# Designing a minibinder against an ester cyclase

The target is an ester cyclase from Methanomassiliicoccus luminyensis.

Target sequence: MAGQPPFMTAMHEGATVEEANKMMVLGLFRAFGKGDVSWINDFVSDDYVQHSILGPPPGKEGLKKFFAVLGTAFPDLRIDIQDITAEGDKVFLRARVTGTWNGEWNGKRPNGKSFDIVEFDELRIEDGKIAEHWDALDIVTMMRQLEIPID

Starting minibinder: SKYLIALAYAGLILALDRFDEYPLDYEDIKEVVKEMVEELEEEDLDDEAIGEEAAEIVERLFGDDVEDEEEIYEVLKEFLLAFRDYVKKRR

Predicted structure:
């Protein structure tokens, strides 16, 4: 018998809220990693709050613009969840984020350098939608790997 | 429900991830999910009906004569069976 993804078993057995929320985040982050932002309209709350210092402008439209810019700058952008857990309405994860700078970003021309960094995320799920997001991205390592001056 | 739609959307994306060599339109996936959830909330589909739904979804998302058709069908069928059971337990 071939192994089933764990979420299939959880669904058959009547998954807890935490298992369902983990599945939602895994699937939506997989869509993020493929650069398709069209789903944000349906699966991110109209009241969405982002707590990132270097993140998008507020709201769903800010989030869409943010990922569109990243997709242009880093066409091979990849977000690989390495560890994930959920408690109550919260999901916590650690991801490996990789990309190659091949498009204009923040007014700068690309240099073809790559980054490979860690990111931690916390998400609050409400009514099947992402309602709130905190993150910590290893921006210093990213800037060093891309050879972008930090000072 | 909005919850079931979000869950089915995420689950379908995860189930189909190993077929990522085929271009998929996420709007088509959303339409399939909305219709699927509506049907499963209204009716208690048996395994034969689930199999027919899976075949329809293969054609709709991947078109006719896709090389991996049988494998994609089996993955979609298993997803639909699992999701049907999940919906039943929430009633």

Every structure and binding outcome described here was predicted by computation, and none was measured.

## 1. Positions 3 and 17

The first design put leucine in place of Tyr3 and asparagine in place of Asp17, both in the binder's first helix. Tyr3 had rested against the target's Ala20, Met24 and Gly128, while Asp17 formed salt bridges with its Arg30 and Lys34.

Predicted binding was much weaker, and the binder could not be placed reliably. Losing the aromatic ring, the negative charge or both may have been responsible.

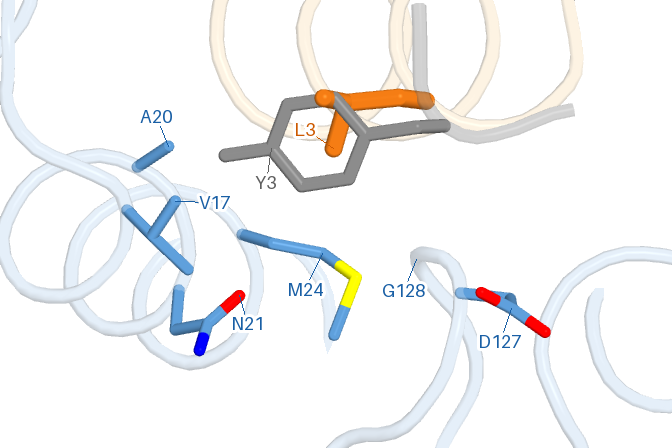
Leucine in place of Tyr3 near Ala20, Met24 and Gly128, with the old side chain gray, the new one orange and target residues blue. Dashes in these pictures mark polar contacts in a single prediction; the discussion ignores those that don't recur across predictions.

## 2. Positions 14 and 17

Next came glutamine in place of Leu14, together with asparagine in place of Asp17. Leu14 had nestled against the target's Phe7, Leu26 and Gly27, a helical turn from Asp17 and its salt bridges.

The result was a large predicted loss, with no trustworthy binding arrangement. Glutamine brought a polar group to an oily patch and asparagine removed a charge, so either could have done harm.

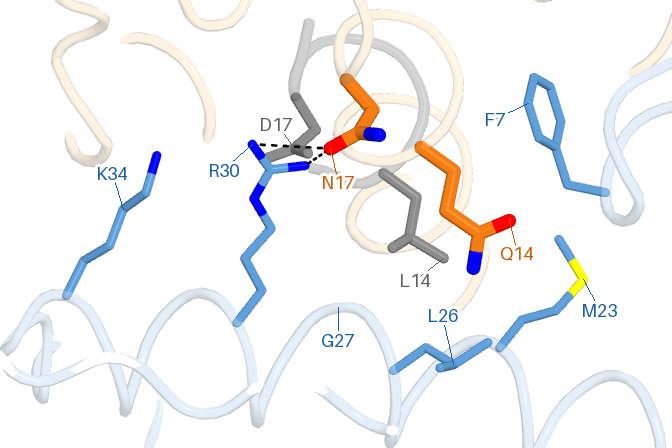
Glutamine in place of Leu14 and asparagine in place of Asp17, with target Phe7, Leu26, Arg30 and Lys34.

## 3. Position 9

This design had tryptophan in place of Tyr9, a first-helix residue that lay against the target's Leu28 and Phe43.

The substitution was expected to hurt, and it left the complex uncertain. Tryptophan's wider ring system may have fitted poorly in the space tyrosine occupied.

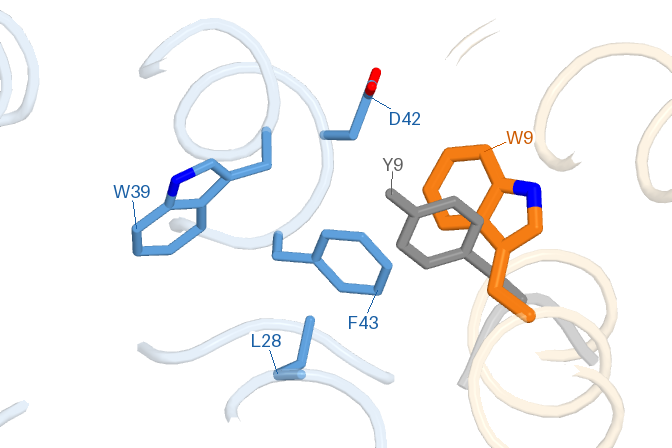
Tryptophan in place of Tyr9, beside target Leu28, Trp39 and Phe43.

## 4. Positions 6 and 13

The first helix received tryptophan in place of Ala6 and histidine in place of Ile13. Ala6 had sat against the target's Met24, Phe43 and Gly128, and Ile13 against its Arg30 and Ala31.

Predicted binding fell sharply, and no dependable pose emerged. Crowding by the much larger tryptophan is a plausible cause, though the more polar histidine may have contributed.

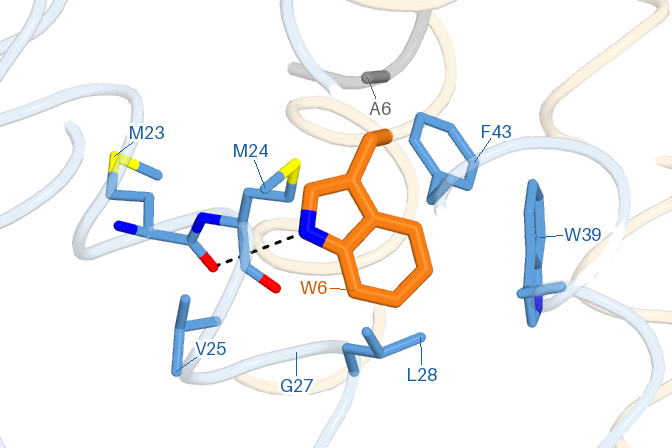
Tryptophan in place of Ala6, with target Met24, Leu28 and Phe43.

## 5. Position 14

Here the only change was tyrosine in place of Leu14, the binder's contact with target Phe7, Leu26 and Gly27.

It was expected to hurt badly, and the binder's placement became doubtful. The patch seems to suit leucine's compact, nonpolar shape better than a long ring tipped with a hydroxyl.

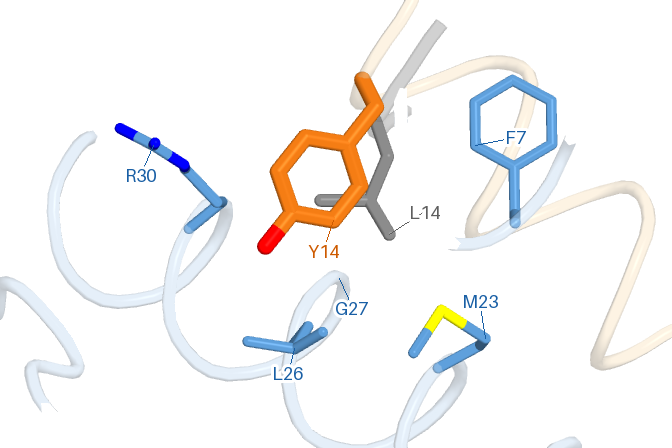
Tyrosine in place of Leu14, near target Phe7, Leu26 and Gly27.

## 6. Position 17

Tyrosine went in place of Asp17, which had paired with the target's positively charged Arg30 and Lys34.

A large predicted loss followed, without a credible model of the complex. Tyrosine is neutral and bulky, so it probably gave up the salt bridges while also demanding more room.

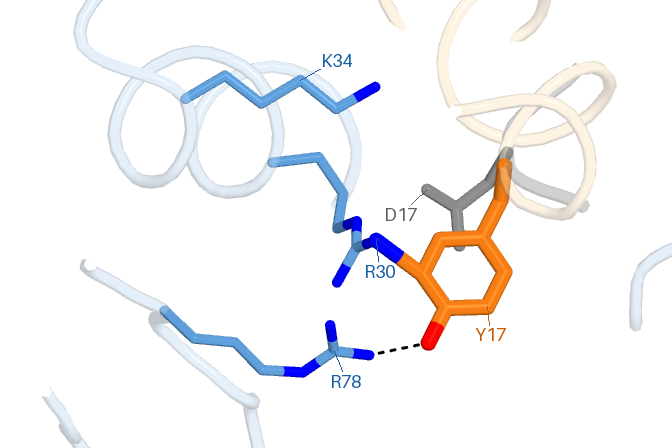
Tyrosine in place of Asp17, with target Arg30 and Lys34.

## 7. Position 10

This design carried asparagine in place of Ala10, whose methyl group met the target's Met24 and Gly27.

Predicted binding was weaker, and the pose was unresolved. Glycine has no side chain, so a helix can approach it very closely, and that likely left little space for asparagine's amide.

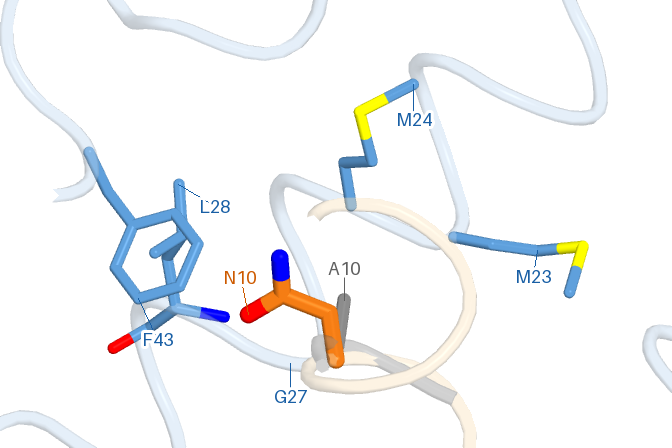
Asparagine in place of Ala10, facing target Met24 and Gly27.

## 8. Position 7

The substitution was alanine in place of Leu7, which had reached from the first helix to the target's Ala20 and Met23.

The predicted loss was large, and the binder had no convincing position on the target. Alanine was presumably too short to cover the same hydrophobic surface.

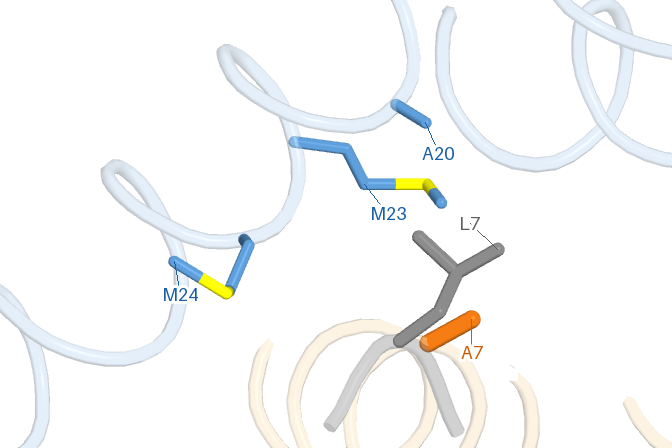
Alanine in place of Leu7, with target Ala20, Met23 and Met24.

## 9. Positions 17 and 82

This design combined glutamate in place of Asp17 with serine in place of Ala82. Asp17 had bridged to the target's Arg30 and Lys34, and Ala82, in the fourth helix, had touched its His12.

Together they were expected to hurt, and no clear pose was found. Glutamate kept the charge but lengthened the side chain, while serine added polarity and is less favorable in helices. Their effects could not be separated.

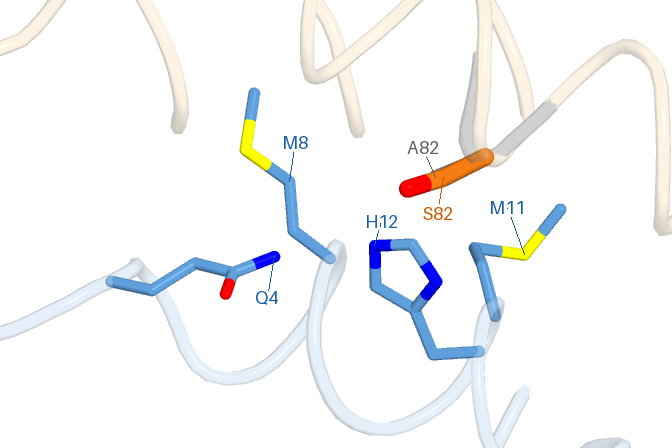
Serine in place of Ala82, near target Met8, Met11 and His12.

## 10. Position 81

The fourth helix received asparagine in place of Leu81, which had only grazed the target's His12.

This was a predicted gain, and the design became the running best. Asn81 also just brushed His12, and binder Lys30 lost its hydrogen bond to the backbone of target Ser38. These contacts did not explain the improvement.

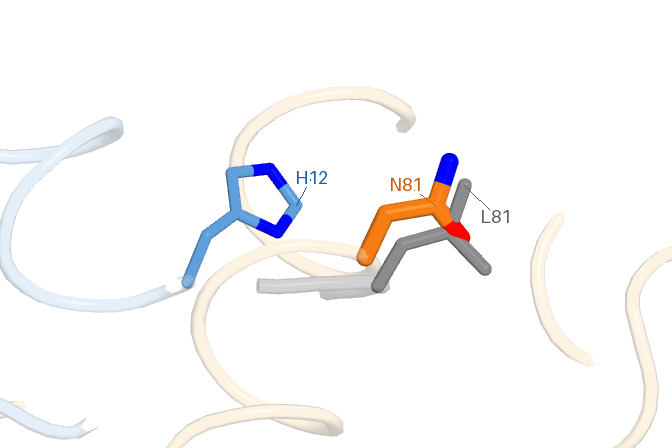
Asparagine in place of Leu81, beside target His12.

## 11. Position 6

With Asn81 carried forward, this design put lysine in place of Ala6, the small residue against target Met24, Phe43 and Gly128.

Predicted binding was weaker than for the running best. Lys6 still met Phe43 and Gly128 but not Met24. Binder Tyr9 also lost its packing against target Leu28, as did binder Lys30 against target Asp42. The long, charged side chain may have nudged the binder out of its close fit.

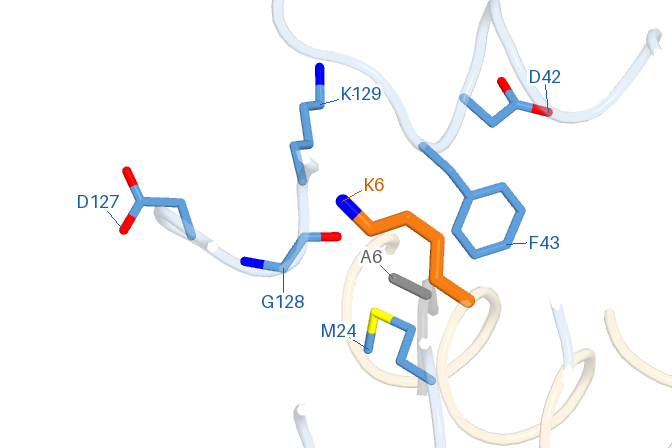
Lysine in place of Ala6, with target Met24, Phe43 and Gly128.

## 12. Position 3

Next was alanine in place of Tyr3. In the running best, this tyrosine lay against the target's Ala20, Met24 and Gly128 and hydrogen bonded to its Asn21.

Predicted binding was essentially unchanged, and the substitution was not kept. Ala3 made only glancing contact with target Asp127 and Gly128. For all its contacts, the tyrosine apparently offered little net benefit.

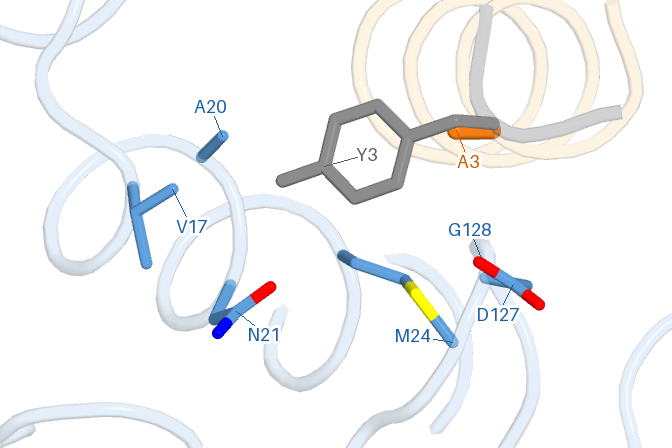
Alanine in place of Tyr3, near target Ala20, Asn21, Met24 and Gly128.

## 13. Positions 2 and 3

This design had methionine in place of both Lys2 and Tyr3. Lys2 had only skimmed the target's Asp127, while Tyr3 contacted its Ala20, Asn21, Met24 and Gly128.

Predicted binding was much stronger, making this the running best. Met2 settled against target Phe43 and Lys129, and Met3 kept only the contact with Gly128. Met2 may have extended the hydrophobic interface while removing a positive charge near Lys129, but neither substitution was tried alone, so the gain belongs to the pair.

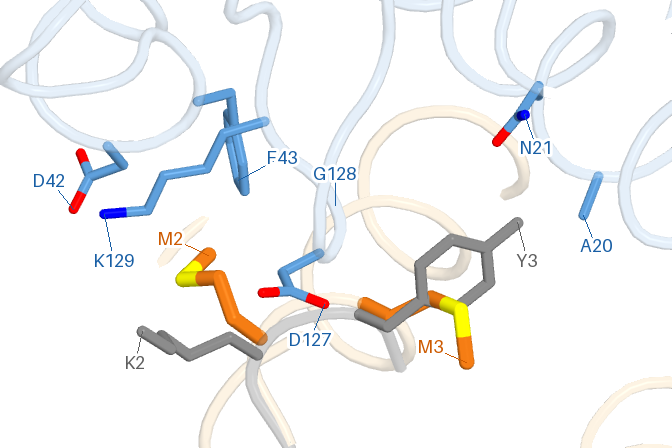
Methionine in place of both Lys2 and Tyr3, with target Phe43, Asp127, Gly128 and Lys129.

## 14. Position 10

On the binder now carrying Met2, Met3 and Asn81, glycine went in place of Ala10, which sat against target Met24 and Gly27.

The substitution was expected to hurt. Gly10 made only faint contact with target Met23, Met24 and Gly27. Binder Ile13 gained a contact with Gly27, but Asp17 lost its salt bridge to target Lys34. Taken with the asparagine result, this suggests that a methyl group fills the space about right. Glycine may also have loosened the helix.

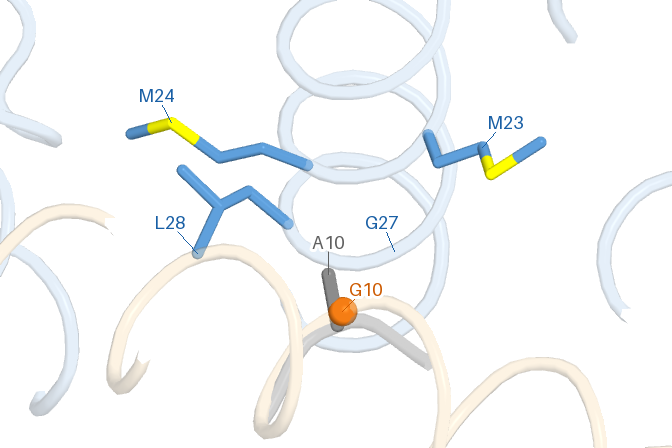
Glycine in place of Ala10, opposite target Met23, Met24 and Gly27.

## 15. Position 3

This design used leucine in place of Met3, which rested on the target's Gly128.

The outcome was a predicted loss. Leu3 still touched Gly128, though far away, binder Phe79 lost contact with target Met8. The local contacts offered no explanation. Since alanine and tyrosine had performed alike here, size alone seems an unlikely cause, and leucine's branched shape may have mattered.

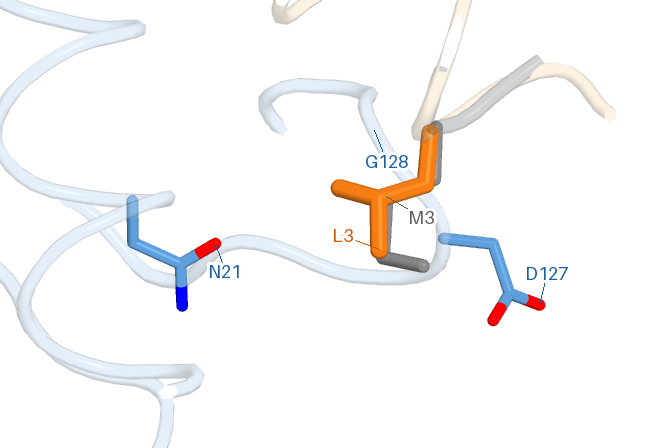
Leucine in place of Met3, near target Asn21, Asp127 and Gly128.

## 16. Position 10

The substitution here was glutamate in place of Ala10, again at the contact with target Met24 and Gly27.

Predicted binding was far weaker, and the complex could not be modelled with confidence. Glutamate probably forced both bulk and a charge into a snug, nonpolar site.

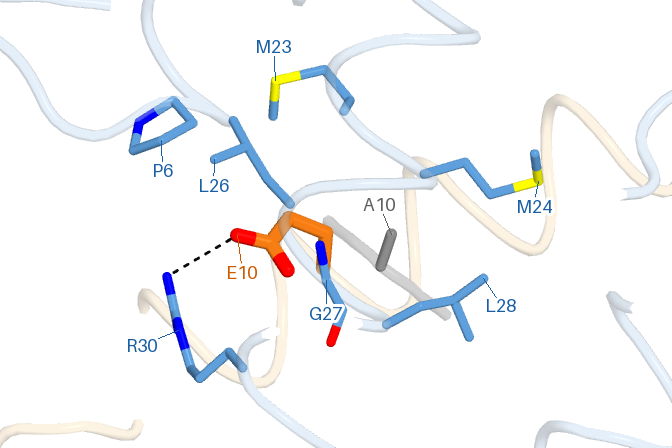
Glutamate in place of Ala10, with target Met24, Gly27 and Leu28.

## What this target wants from a binder

The best overall was design 13, with methionine in place of Lys2 and Tyr3 and asparagine in place of Leu81. Its interface was modelled confidently, and its predicted binding was much stronger than the starting binder's.

Final sequence: SMMLIALAYAGLILALDRFDEYPLDYEDIKEVVKEMVEELEEEDLDDEAIGEEAAEIVERLFGDDVEDEEEIYEVLKEFLNAFRDYVKKRR

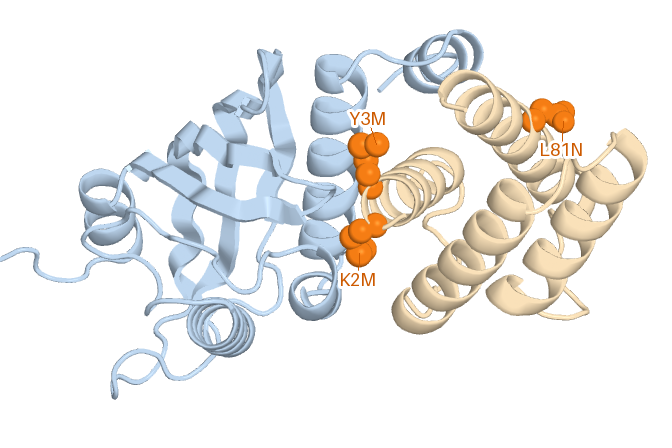
The whole final complex, with the target pale blue, the binder pale orange and the side chains that differ from the start as orange spheres.

The predictions favor a first helix that fits closely along the target surface around Met24 and Gly27. On the binder, that means small alanines at positions 6 and 10, leucines at 7 and 14 to cover the flanking hydrophobic patches, and tyrosine at 9 against target Leu28, Trp39 and Phe43. Aspartate is favored at 17, facing target Arg30 and Lys34. Methionines at 2 and 3 are favored as a pair, as is asparagine over leucine at 81, for reasons that remain unclear.

Other helices supported the modelled interface, though their contacts went largely untested. In the second, Lys30 and Lys34 formed salt bridges with target Asp42. In the fourth, Phe79, Ala82, Asp85, Tyr86 and Lys89 covered the target stretch from Met8 to Ala15.

The predictions argue against bulk or charge at binder positions 6 and 10, glycine at 10, a shortened side chain at 7, and leucine at 3. They also disfavor larger aromatic rings at 9, 14 and 17, where the original side chains appear to match the target well.